# An antibody Fv against a DUF1631 domain-containing protein

The surface covered by this antibody Fv is a patch of helices and loops, rich in lysine and arginine, on a DUF1631 domain-containing protein from Alphaproteobacteria. Much of it lies near the C-terminus of the sequence shown.

Target sequence: MSSLAKLTIKPVTRQTKLSPIEARRNKLLTAIDEQLQVADAAMRGEEYAVTLSRWSKNDAGEKVRVQRQKVVRSWFFAQDGGFYVQCKYGSKAIALSKDGNAVFVKQLADVKPVLETLRSATANGELDAYVAMAINTRKNRDKLAS

Starting Fv: VH: QVQLVQSGAEVKKPGSSVKVSCKASGGSILEFVISWVRQAPGQGLEWMGWIIPLFEQTNYAQKFQGRVIITADESSNTAYMELNSLKSEDTAVYYCAKELDSIEGDGGEEEEEEDAIWGQGTMVTVSS VL: DIVLTQTPLSLPVSLGDQASISCRSSQSLLDSNGNIYLHWYLQKPGQSPKLLIYKASNRASGVPDRFSGSGSGTDFTLKISRVEAEDLGVYFCSQDYDVRTITFGAGTKLELK

The predicted pose of the binder on its target:
């Protein structure tokens, strides 16, 4: 018996392109990780900023690389004697349940644990349907507000 | 790859009800808006209503308000359309369809489209 | 409700002909963001409808470039530059401008002379 006959040999093509669902998860995970930094900074009474790098044209019309600081807007805000934590995909806040679009906590220190929970839920696929619905340009979370 | 597979043809008497199923594969119906559309023999398309299963929200065309009930079941990944008080003019092929999504790209750049996907249709014949 | 009027209702062609189908809406399908909520479907004989063109001018995945859509506001056109046998069937325009109400045109049957 040949040495190869002992192996399970199958045809395969390596897949390097993420599915739309996996790509959406990764984008949301990245945004949550950024919001964890925002929450940490807020605990210190600070804003969190990131460096953006992009091509631009100078006064002579030459293409140059420009860097600038941008303050990251928080998903959380103080209201009703505590804090609401939204979850956003791009610029869109997503629903987190059939009837709710934010998590309420009483203290700023509680925001980070909520973000960690949202991170786990995202990784497990628990938010996939809510993300899909939020990015539907016509039938997003505005239905919940009515 | 999303597919919608509908239940088989039915023959019904006037005054009865029909419930057509629409099972999704290749994706969760919680991510879809599911419309129901019918087509009488030799006629055009007539929209009946939609459901957003994730939110259990429905909207019905005025013509069918009070006679149509659209539901979904997450565990079976299936949507349903029930049409009550059947009349001979309800004889048609009934389709379920995943509605077209327009998905905003990162930074508002390229939209990633998901095609509208239709089931194969279910013939419902109402005759005495 | 938004009424879509298709013309012609029947379009006999020879293979290789150019074909043009019109859809007129009773009101503008253009929103304040510049999106146009007019779509085109093809229903081949014995099949369910399939999306061809979305948002007036965008070809759906796998749709040949001989199909093109144009129009803005209330008047829309679907063109087929060179009709092939697989293009025969009934073409429907559809609107979802009002998220609560979807309507269809009556259809245009593209058939051989």
């Amino acid at each position: 018996m040949s040495s190869l006959a002992k192996l399970t040999i199958k045809p395969v093509t390596r897949q390097t392109k993420l599915s739309p669902i996996e790509a959406r998860r990764n984008k949301l995970l990245t945004a949550i990780d950024e919001q964890l930094q925002v929450a940490d900074a807020a605990m210190r009474g600070e804003e969190y900023a990131v460096t953006l790098s992009r091509w631009s044209k100078n006064d002579a019309g030459e293409k140059v690389r420009v860097q600038r600081q941008k303050v990251v807007r928080s998903w959380f805000f103080a209201q009703d004697g505590g804090f609401y934590v939204q979850c956003k995909y791009g610029s869109k806040a997503i629903a987190l349940s059939k009837d709710g679009n934010a998590v309420f906590v009483k203290q700023l220190a509680d925001v980070k644990p909520v973000l960690e929970t949202l991170r786990s839920a995202t990784a497990n696929g628990e938010l996939d349907a809510y993300v899909a619905m939020a990015i539907n340009t016509r039938k997003n979370r505005d239905k919940l507000a009515s | 790859q999303v597919q919608l597979v509908q239940s088989g043809a039915e023959v019904k008497k006037p005054g009865s009800s029909v419930k057509v199923s629409c099972k999704a594969s290749g994706g969760s119906i919680l991510e879809f808006v599911i419309s129901w559309v019918r087509q009488a023999p030799g006629q055009g398309l007539e929209w009946m209503g939609w459901i957003i299963p994730l939110f259990e929200q429905t909207n019905y065309a005025q013509k069918f308000q009070g006679r149509v009930i659209i539901t979904a079941d997450e565990s079976s990944n299936t949507a349903y359309m029930e049409l009550n008080s059947l009349k001979s003019e309800d004889t048609a092929v009934y389709y379920c369809a995943k509605e077209l999504d327009s998905i905003e790209g990162d930074g508002g750049e390229e939209e990633e489209e998901e095609d509208a996907i239709w089931g194969q249709g279910t013939m419902v014949t109402v005759s005495s | 409700d938004i009424v879509l009027t298709q013309t012609p209702l029947s379009l006999p062609v020879s293979l290789g002909d150019q074909a043009s189908i019109s859809c007129r809406s009773s009101q503008s399908l253009l929103d304040s963001n510049g999106n146009i909520y007019l779509h085109w479907y093809l229903q081949k004989p014995g099949q369910s409808p399939k999306l061809l063109i979305y948002k007036a001018s965008n070809r759906a995945s796998g749709v040949p470039d001989r199909f093109s859509g144009s129009g803005s506001g209330t008047d829309f056109t679907l063109k087929i530059s060179r009709v092939e046998a697989e293009d025969l069937g009934v073409y429907f325009c559809s609107q979802d401008y009002d998220v609560r109400t979807i309507t269809f045109g009556a259809g245009t049957k593209l058939e051989l002379k």

All structures and outcomes here were computed, not measured, with each variant judged by its predicted interface. Each was built on the working design, the best sequence up to that point, and compared with it. Residues are numbered sequentially along each chain, not by an antibody numbering scheme.

## CDR-H2 and the middle of CDR-H3

The variant combining heavy-chain L54F, E56W and I103W ranked worse than the starting design. Originally, heavy-chain L54 had rested on target A129 and Y130, E56 had formed a salt bridge with target K98, and I103 had lain against target I135. The variant could not be placed reliably, so its contacts were unknown. Three bulky rings may have crowded the site while removing a charge pair, and the starting design was kept.

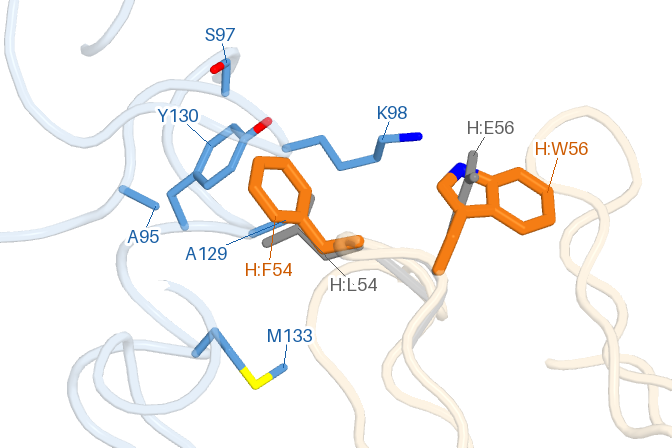
Heavy-chain L54F and E56W, laid onto the earlier pose near target K98, A129, Y130 and M133, with old side chains gray, new ones orange and target residues blue. Throughout, dashed lines are the polar contacts of just the one model drawn; some don't hold up in repeat predictions, and the text doesn't count them.

Heavy-chain S102D with light-chain Y97I was predicted to be advantageous. The CDR-H3 serine had only grazed target I135 to T137, whereas the aspartate made backbone hydrogen bonds with T137 and a salt bridge with R138. Light-chain I97 kept the tyrosine's backbone hydrogen bond to target R138. Light-chain D96 also gained a salt bridge with that arginine, although heavy-chain D101 lost its bond to target N136. An extra acid beside a basic surface offered a plausible explanation, and both mutations entered the working design.

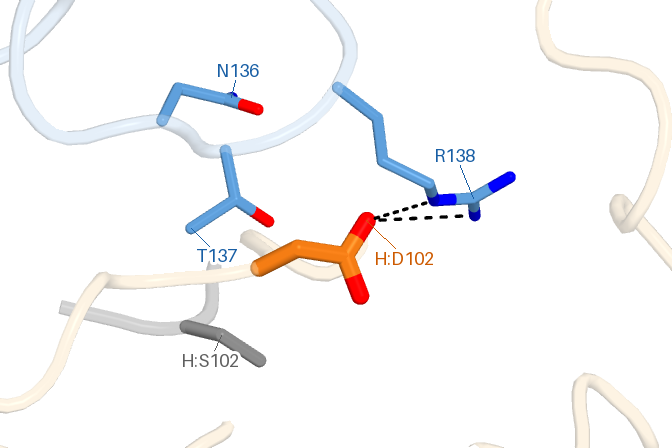
Heavy-chain S102D beside target N136, T137 and R138.

## CDR-H3 at the N-terminal helix, and CDR-L1

Adding heavy-chain G108V and E109S and light-chain D31F gave a variant expected to be a stronger binder. None of the old residues had touched the target consistently. Heavy-chain V108 now lay against A23 and K27 of the target's N-terminal helix, S109 met target P20 and R24, and light-chain F31 covered target N140 and R141. The long stems of lysine and arginine can support nonpolar packing, which may explain the fit. The pose shifted, moving heavy-chain V33 and E99 from target K139 to R138. All three mutations were carried forward.

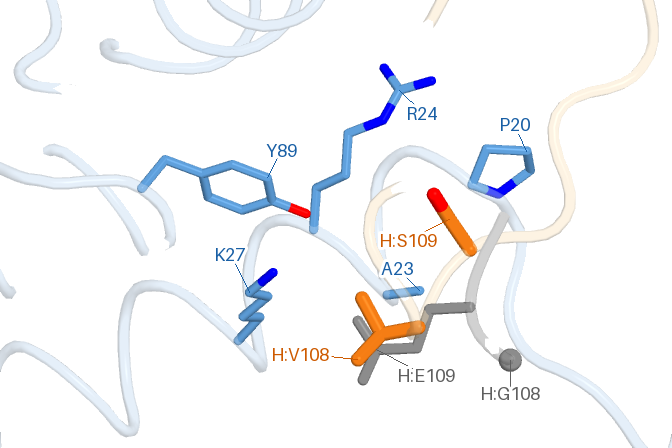
Heavy-chain G108V and E109S with target P20, A23, R24 and K27.

Reversing two of them, through heavy-chain V108G and S109E, ranked worse. Both positions lost hold of the helix, the pose moved again, and the salt bridge between heavy-chain E99 and target R138 disappeared. Because light-chain F31 was still present, the comparison showed that the CDR-H3 pair contributed in its own right, without separating the two. The working design retained valine and serine.

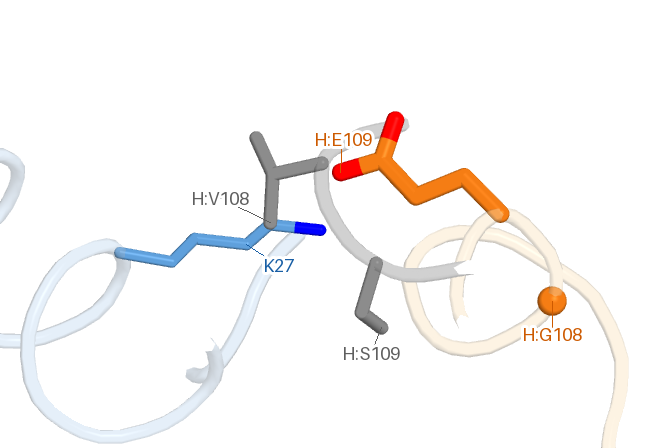
Heavy-chain V108G and S109E near target K27, with the old binder laid onto the new pose.

## Around target R138 and R141

Heavy-chain E99D together with light-chain V99D and R100Y was predicted to be damaging. Both new aspartates formed salt bridges with target R138. However, light-chain V99 had nestled among target R138, R141 and D142, with a backbone hydrogen bond to R141, and its replacement kept only the R138 contact. Light-chain R100 had paired with target D142 and touched L144, while tyrosine lay against K143 instead. The extra charge pair apparently did not repay these losses in CDR-L3, and the variant was dropped.

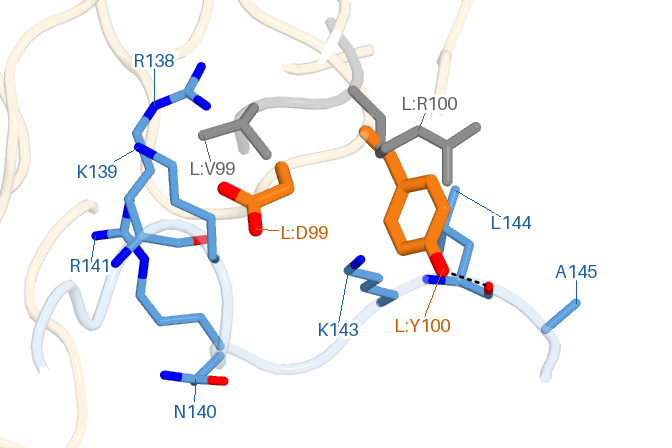
Light-chain V99D and R100Y beside the target stretch from R138 to A145.

A variant carrying heavy-chain V33S, E56Y and E111F was expected to be a weaker binder. In CDR-H1, serine lost the contact that valine had made with target R138. Tyrosine still touched target K98 but could not reproduce the glutamate's salt bridge. Heavy-chain E111 had only brushed target P20, and phenylalanine found no stable partner. With interactions lost and no new ones at these positions, the working design stood.

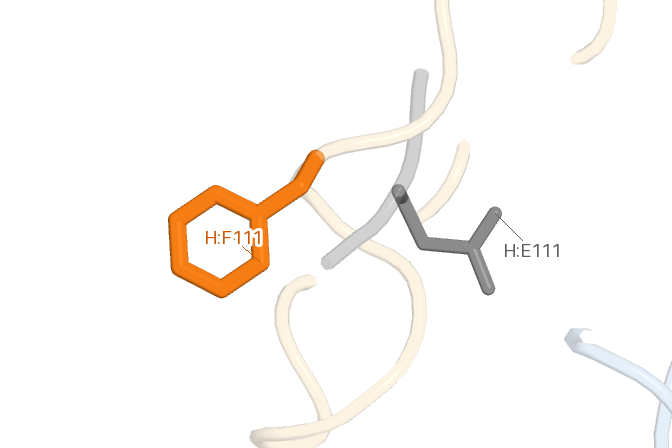
Heavy-chain E111F, with the old binder laid onto the new pose and no target residue close enough to be drawn.

Heavy-chain D102H with light-chain N33T and D96R ranked far worse. In the working design, both aspartates formed salt bridges with target R141. Histidine kept a backbone hydrogen bond with target T137 but lost the bridge and the other bonds to T137. Light-chain R96 lost its bridge too and brought positive charge close to target R138, while T33 gave up a marginal contact with target T137. Replacing attraction with repulsion around these arginines was the likeliest cause, and none of the mutations was kept.

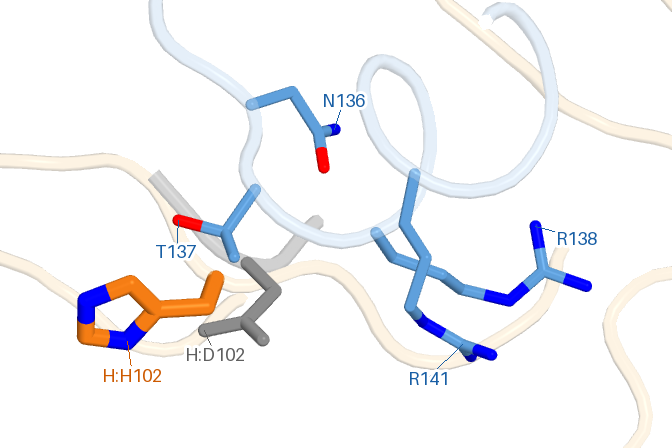
Heavy-chain D102H with target N136, T137, R138 and R141.

## The flanks of the heavy-chain footprint

The pair heavy-chain D106H and S109K was predicted to be damaging. Heavy-chain D106 had made a backbone hydrogen bond with target K27 and had both touched and hydrogen-bonded to Y89, while S109 had sat against target P20 and R24. Neither replacement held a lasting contact, and the shifted pose lost the bridge from heavy-chain E99 to target R138. Removing an acid and adding a lysine probably suited this basic helix poorly. The working design was unchanged.

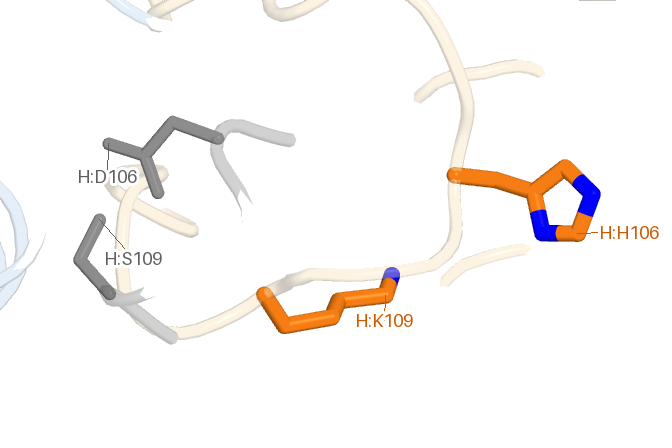
Heavy-chain D106H and S109K, with the old binder laid onto the new pose and no target residue within drawing range.

With heavy-chain E31A and light-chain I102P, the design ranked better. The CDR-H1 glutamate had touched target A129 but also lay close to the like-charged D128. Alanine removed that pairing and only skimmed target A129 and M133. Light-chain position 102 had no persistent target contact before or after. Relief of repulsion was a reasonable inference, although an effect of proline on the shape of CDR-L3 could not be excluded. Both mutations joined the working design.

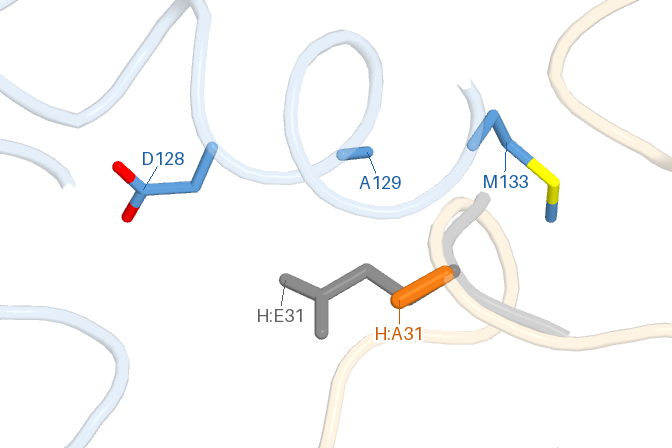
Heavy-chain E31A near target D128, A129 and M133.

## Where the two chains meet the target

Heavy-chain V33P and E99S, made with light-chain Y37I, yielded an expected weaker binder. Both heavy-chain positions left target R138: proline moved against M133 and K139, and serine made a hydrogen bond to K139 in place of the salt bridge. In CDR-L1, tyrosine had lain against target R141, whereas isoleucine touched R138. Heavy-chain D102 also lost its bridge to target R141. The arrangement around both arginines seemed to have loosened, and the variant was set aside.

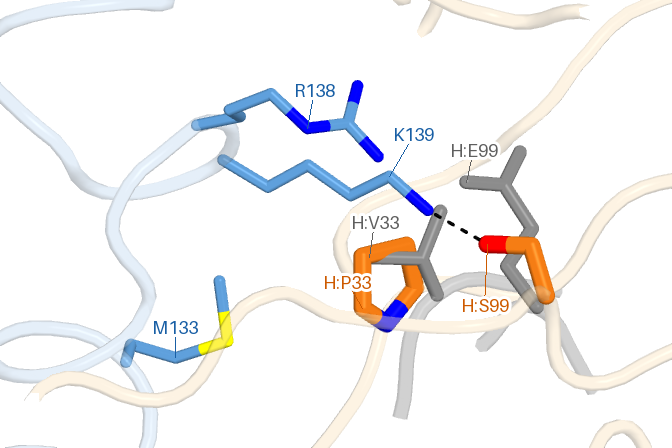
Heavy-chain V33P and E99S with target M133, R138 and K139.

Light-chain D98L and V99L ranked worse. The aspartate had been only in fleeting contact with target R141 and K143, and its replacement reached A145. Light-chain L99 still touched target R138 and D142, but lost its contact with R141 and made a backbone hydrogen bond with D142 instead. The neighboring light-chain R100 slipped off target L144. Valine may fit this spot better than the longer leucine, though the loss of an acid could also have mattered. Neither change was adopted.

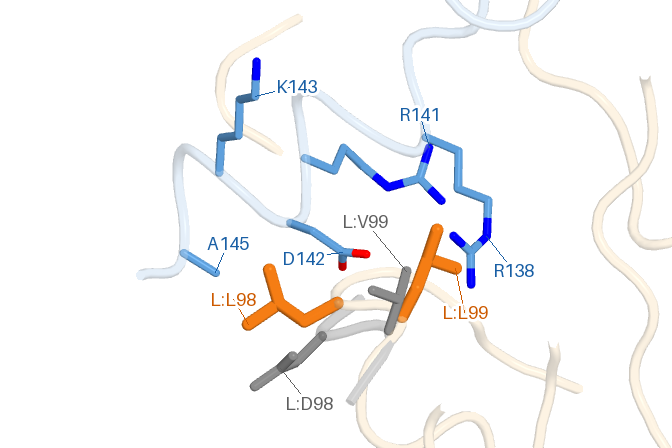
Light-chain D98L and V99L with target R138, R141, D142, K143 and A145.

Light-chain I97Y and T101A were predicted to be tolerated, leaving the ranking about level. Either residue at light-chain position 97 only grazed target R141, and position 101 stayed out of regular contact. Light-chain V99 lost its backbone bond with target R141, while heavy-chain D102 gained one to N136. The neutral return of tyrosine suggested that heavy-chain S102D had supplied most of the earlier gain from that pair. The working design stayed as it was.

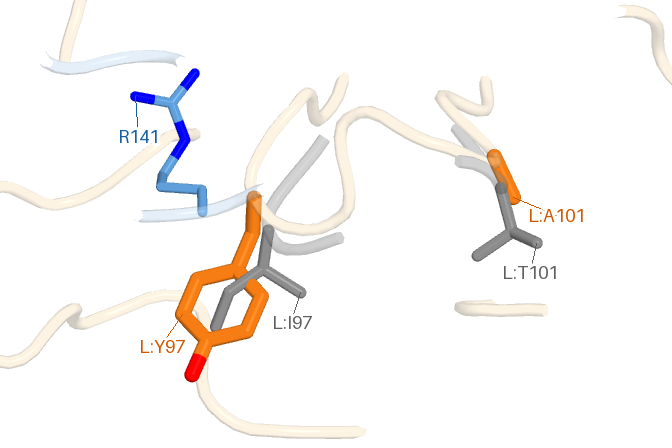
Light-chain I97Y and T101A near target R141.

The combination of heavy-chain D102S and E104G was predicted to be damaging. Serine preserved the hydrogen bonds to target T137 but not the salt bridge with R141. Glycine preserved the backbone bond with target I135 but lost the bridge to K92 and the packing against T137. Since the hydrogen bonds survived, the result pointed to the value of the acidic side chains, and both were retained.

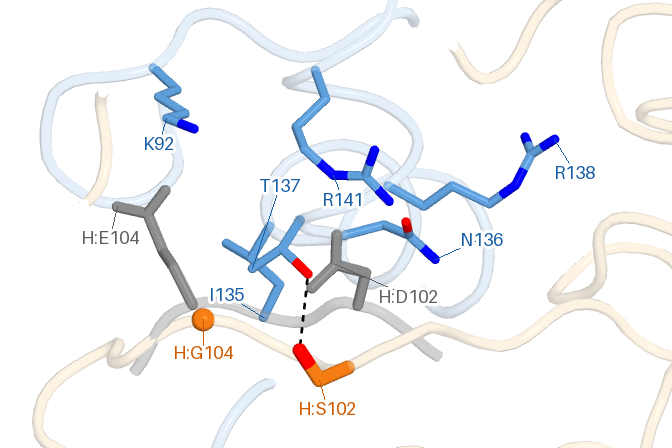
Heavy-chain D102S and E104G with target K92, I135, T137 and R141.

A variant with heavy-chain A31L and V33A and light-chain Y37L was expected to be a much weaker binder. Heavy-chain L31 made fuller contact with target A129, but A33 moved from target R138 to K139, and light-chain L37 from target R141 to R138. Heavy-chain W50 and E99 also lost their interactions with target R138. Disruption around the arginines again seemed likely, though it could not be pinned on one mutation, and the variant was discarded.

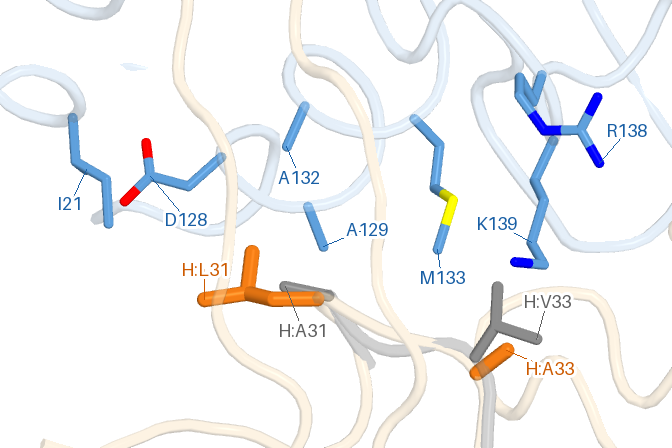
Heavy-chain A31L and V33A with target D128, A129, M133, R138 and K139.

## The assembled interface

The best design overall carried heavy-chain E31A, S102D, G108V and E109S and light-chain D31F, Y97I and I102P. It ranked far better than the starting design, and its interface was predicted with confidence.

Final Fv: VH: QVQLVQSGAEVKKPGSSVKVSCKASGGSILAFVISWVRQAPGQGLEWMGWIIPLFEQTNYAQKFQGRVIITADESSNTAYMELNSLKSEDTAVYYCAKELDDIEGDGVSEEEEEDAIWGQGTMVTVSS VL: DIVLTQTPLSLPVSLGDQASISCRSSQSLLFSNGNIYLHWYLQKPGQSPKLLIYKASNRASGVPDRFSGSGSGTDFTLKISRVEAEDLGVYFCSQDIDVRTPTFGAGTKLELK

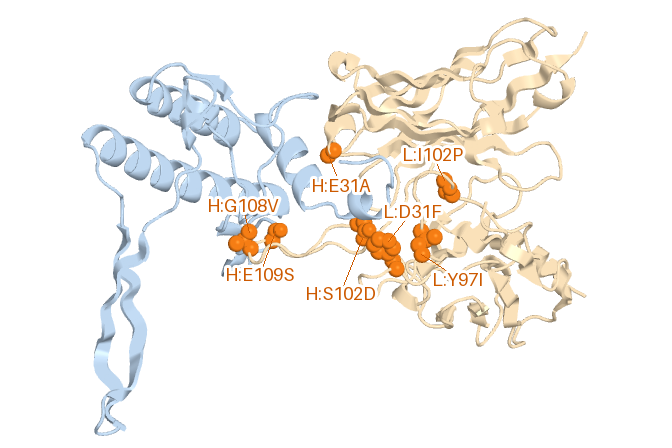
The whole final complex, with the target pale blue, the binder pale orange and side chains that differ from the start shown as orange spheres.

## What the predictions favor on this surface

The predictions favored a binder that surrounds target R138 and R141 with both acids and packing groups. Heavy-chain E99 paired with R138, supported by heavy-chain V33 and W50. Heavy-chain D102 and light-chain D96 paired with R141, flanked by light-chain F31 and Y37, while the compact light-chain V99 touched both arginines. Beside them, target D142 was matched by a positive residue, light-chain R100.

Further out, the favored design placed heavy-chain acids E56, E104, D106 and E110 against target K98, K92, R24 and K17, respectively. Nonpolar heavy-chain I52, L54, F55 and I103 covered the patch formed by target A129, Y130, M133 and I135. Small uncharged residues, valine and serine, suited heavy-chain positions 108 and 109 against the N-terminal helix.

Because mutations were tested in groups, the cautions apply mostly to combinations. The predictions disfavored removing salt-bridging acids, bringing positive charge near the target's arginines, placing an acid beside target D128, crowding CDR-H2 and CDR-H3 with large rings, and replacing the residues that packed around R138 and R141.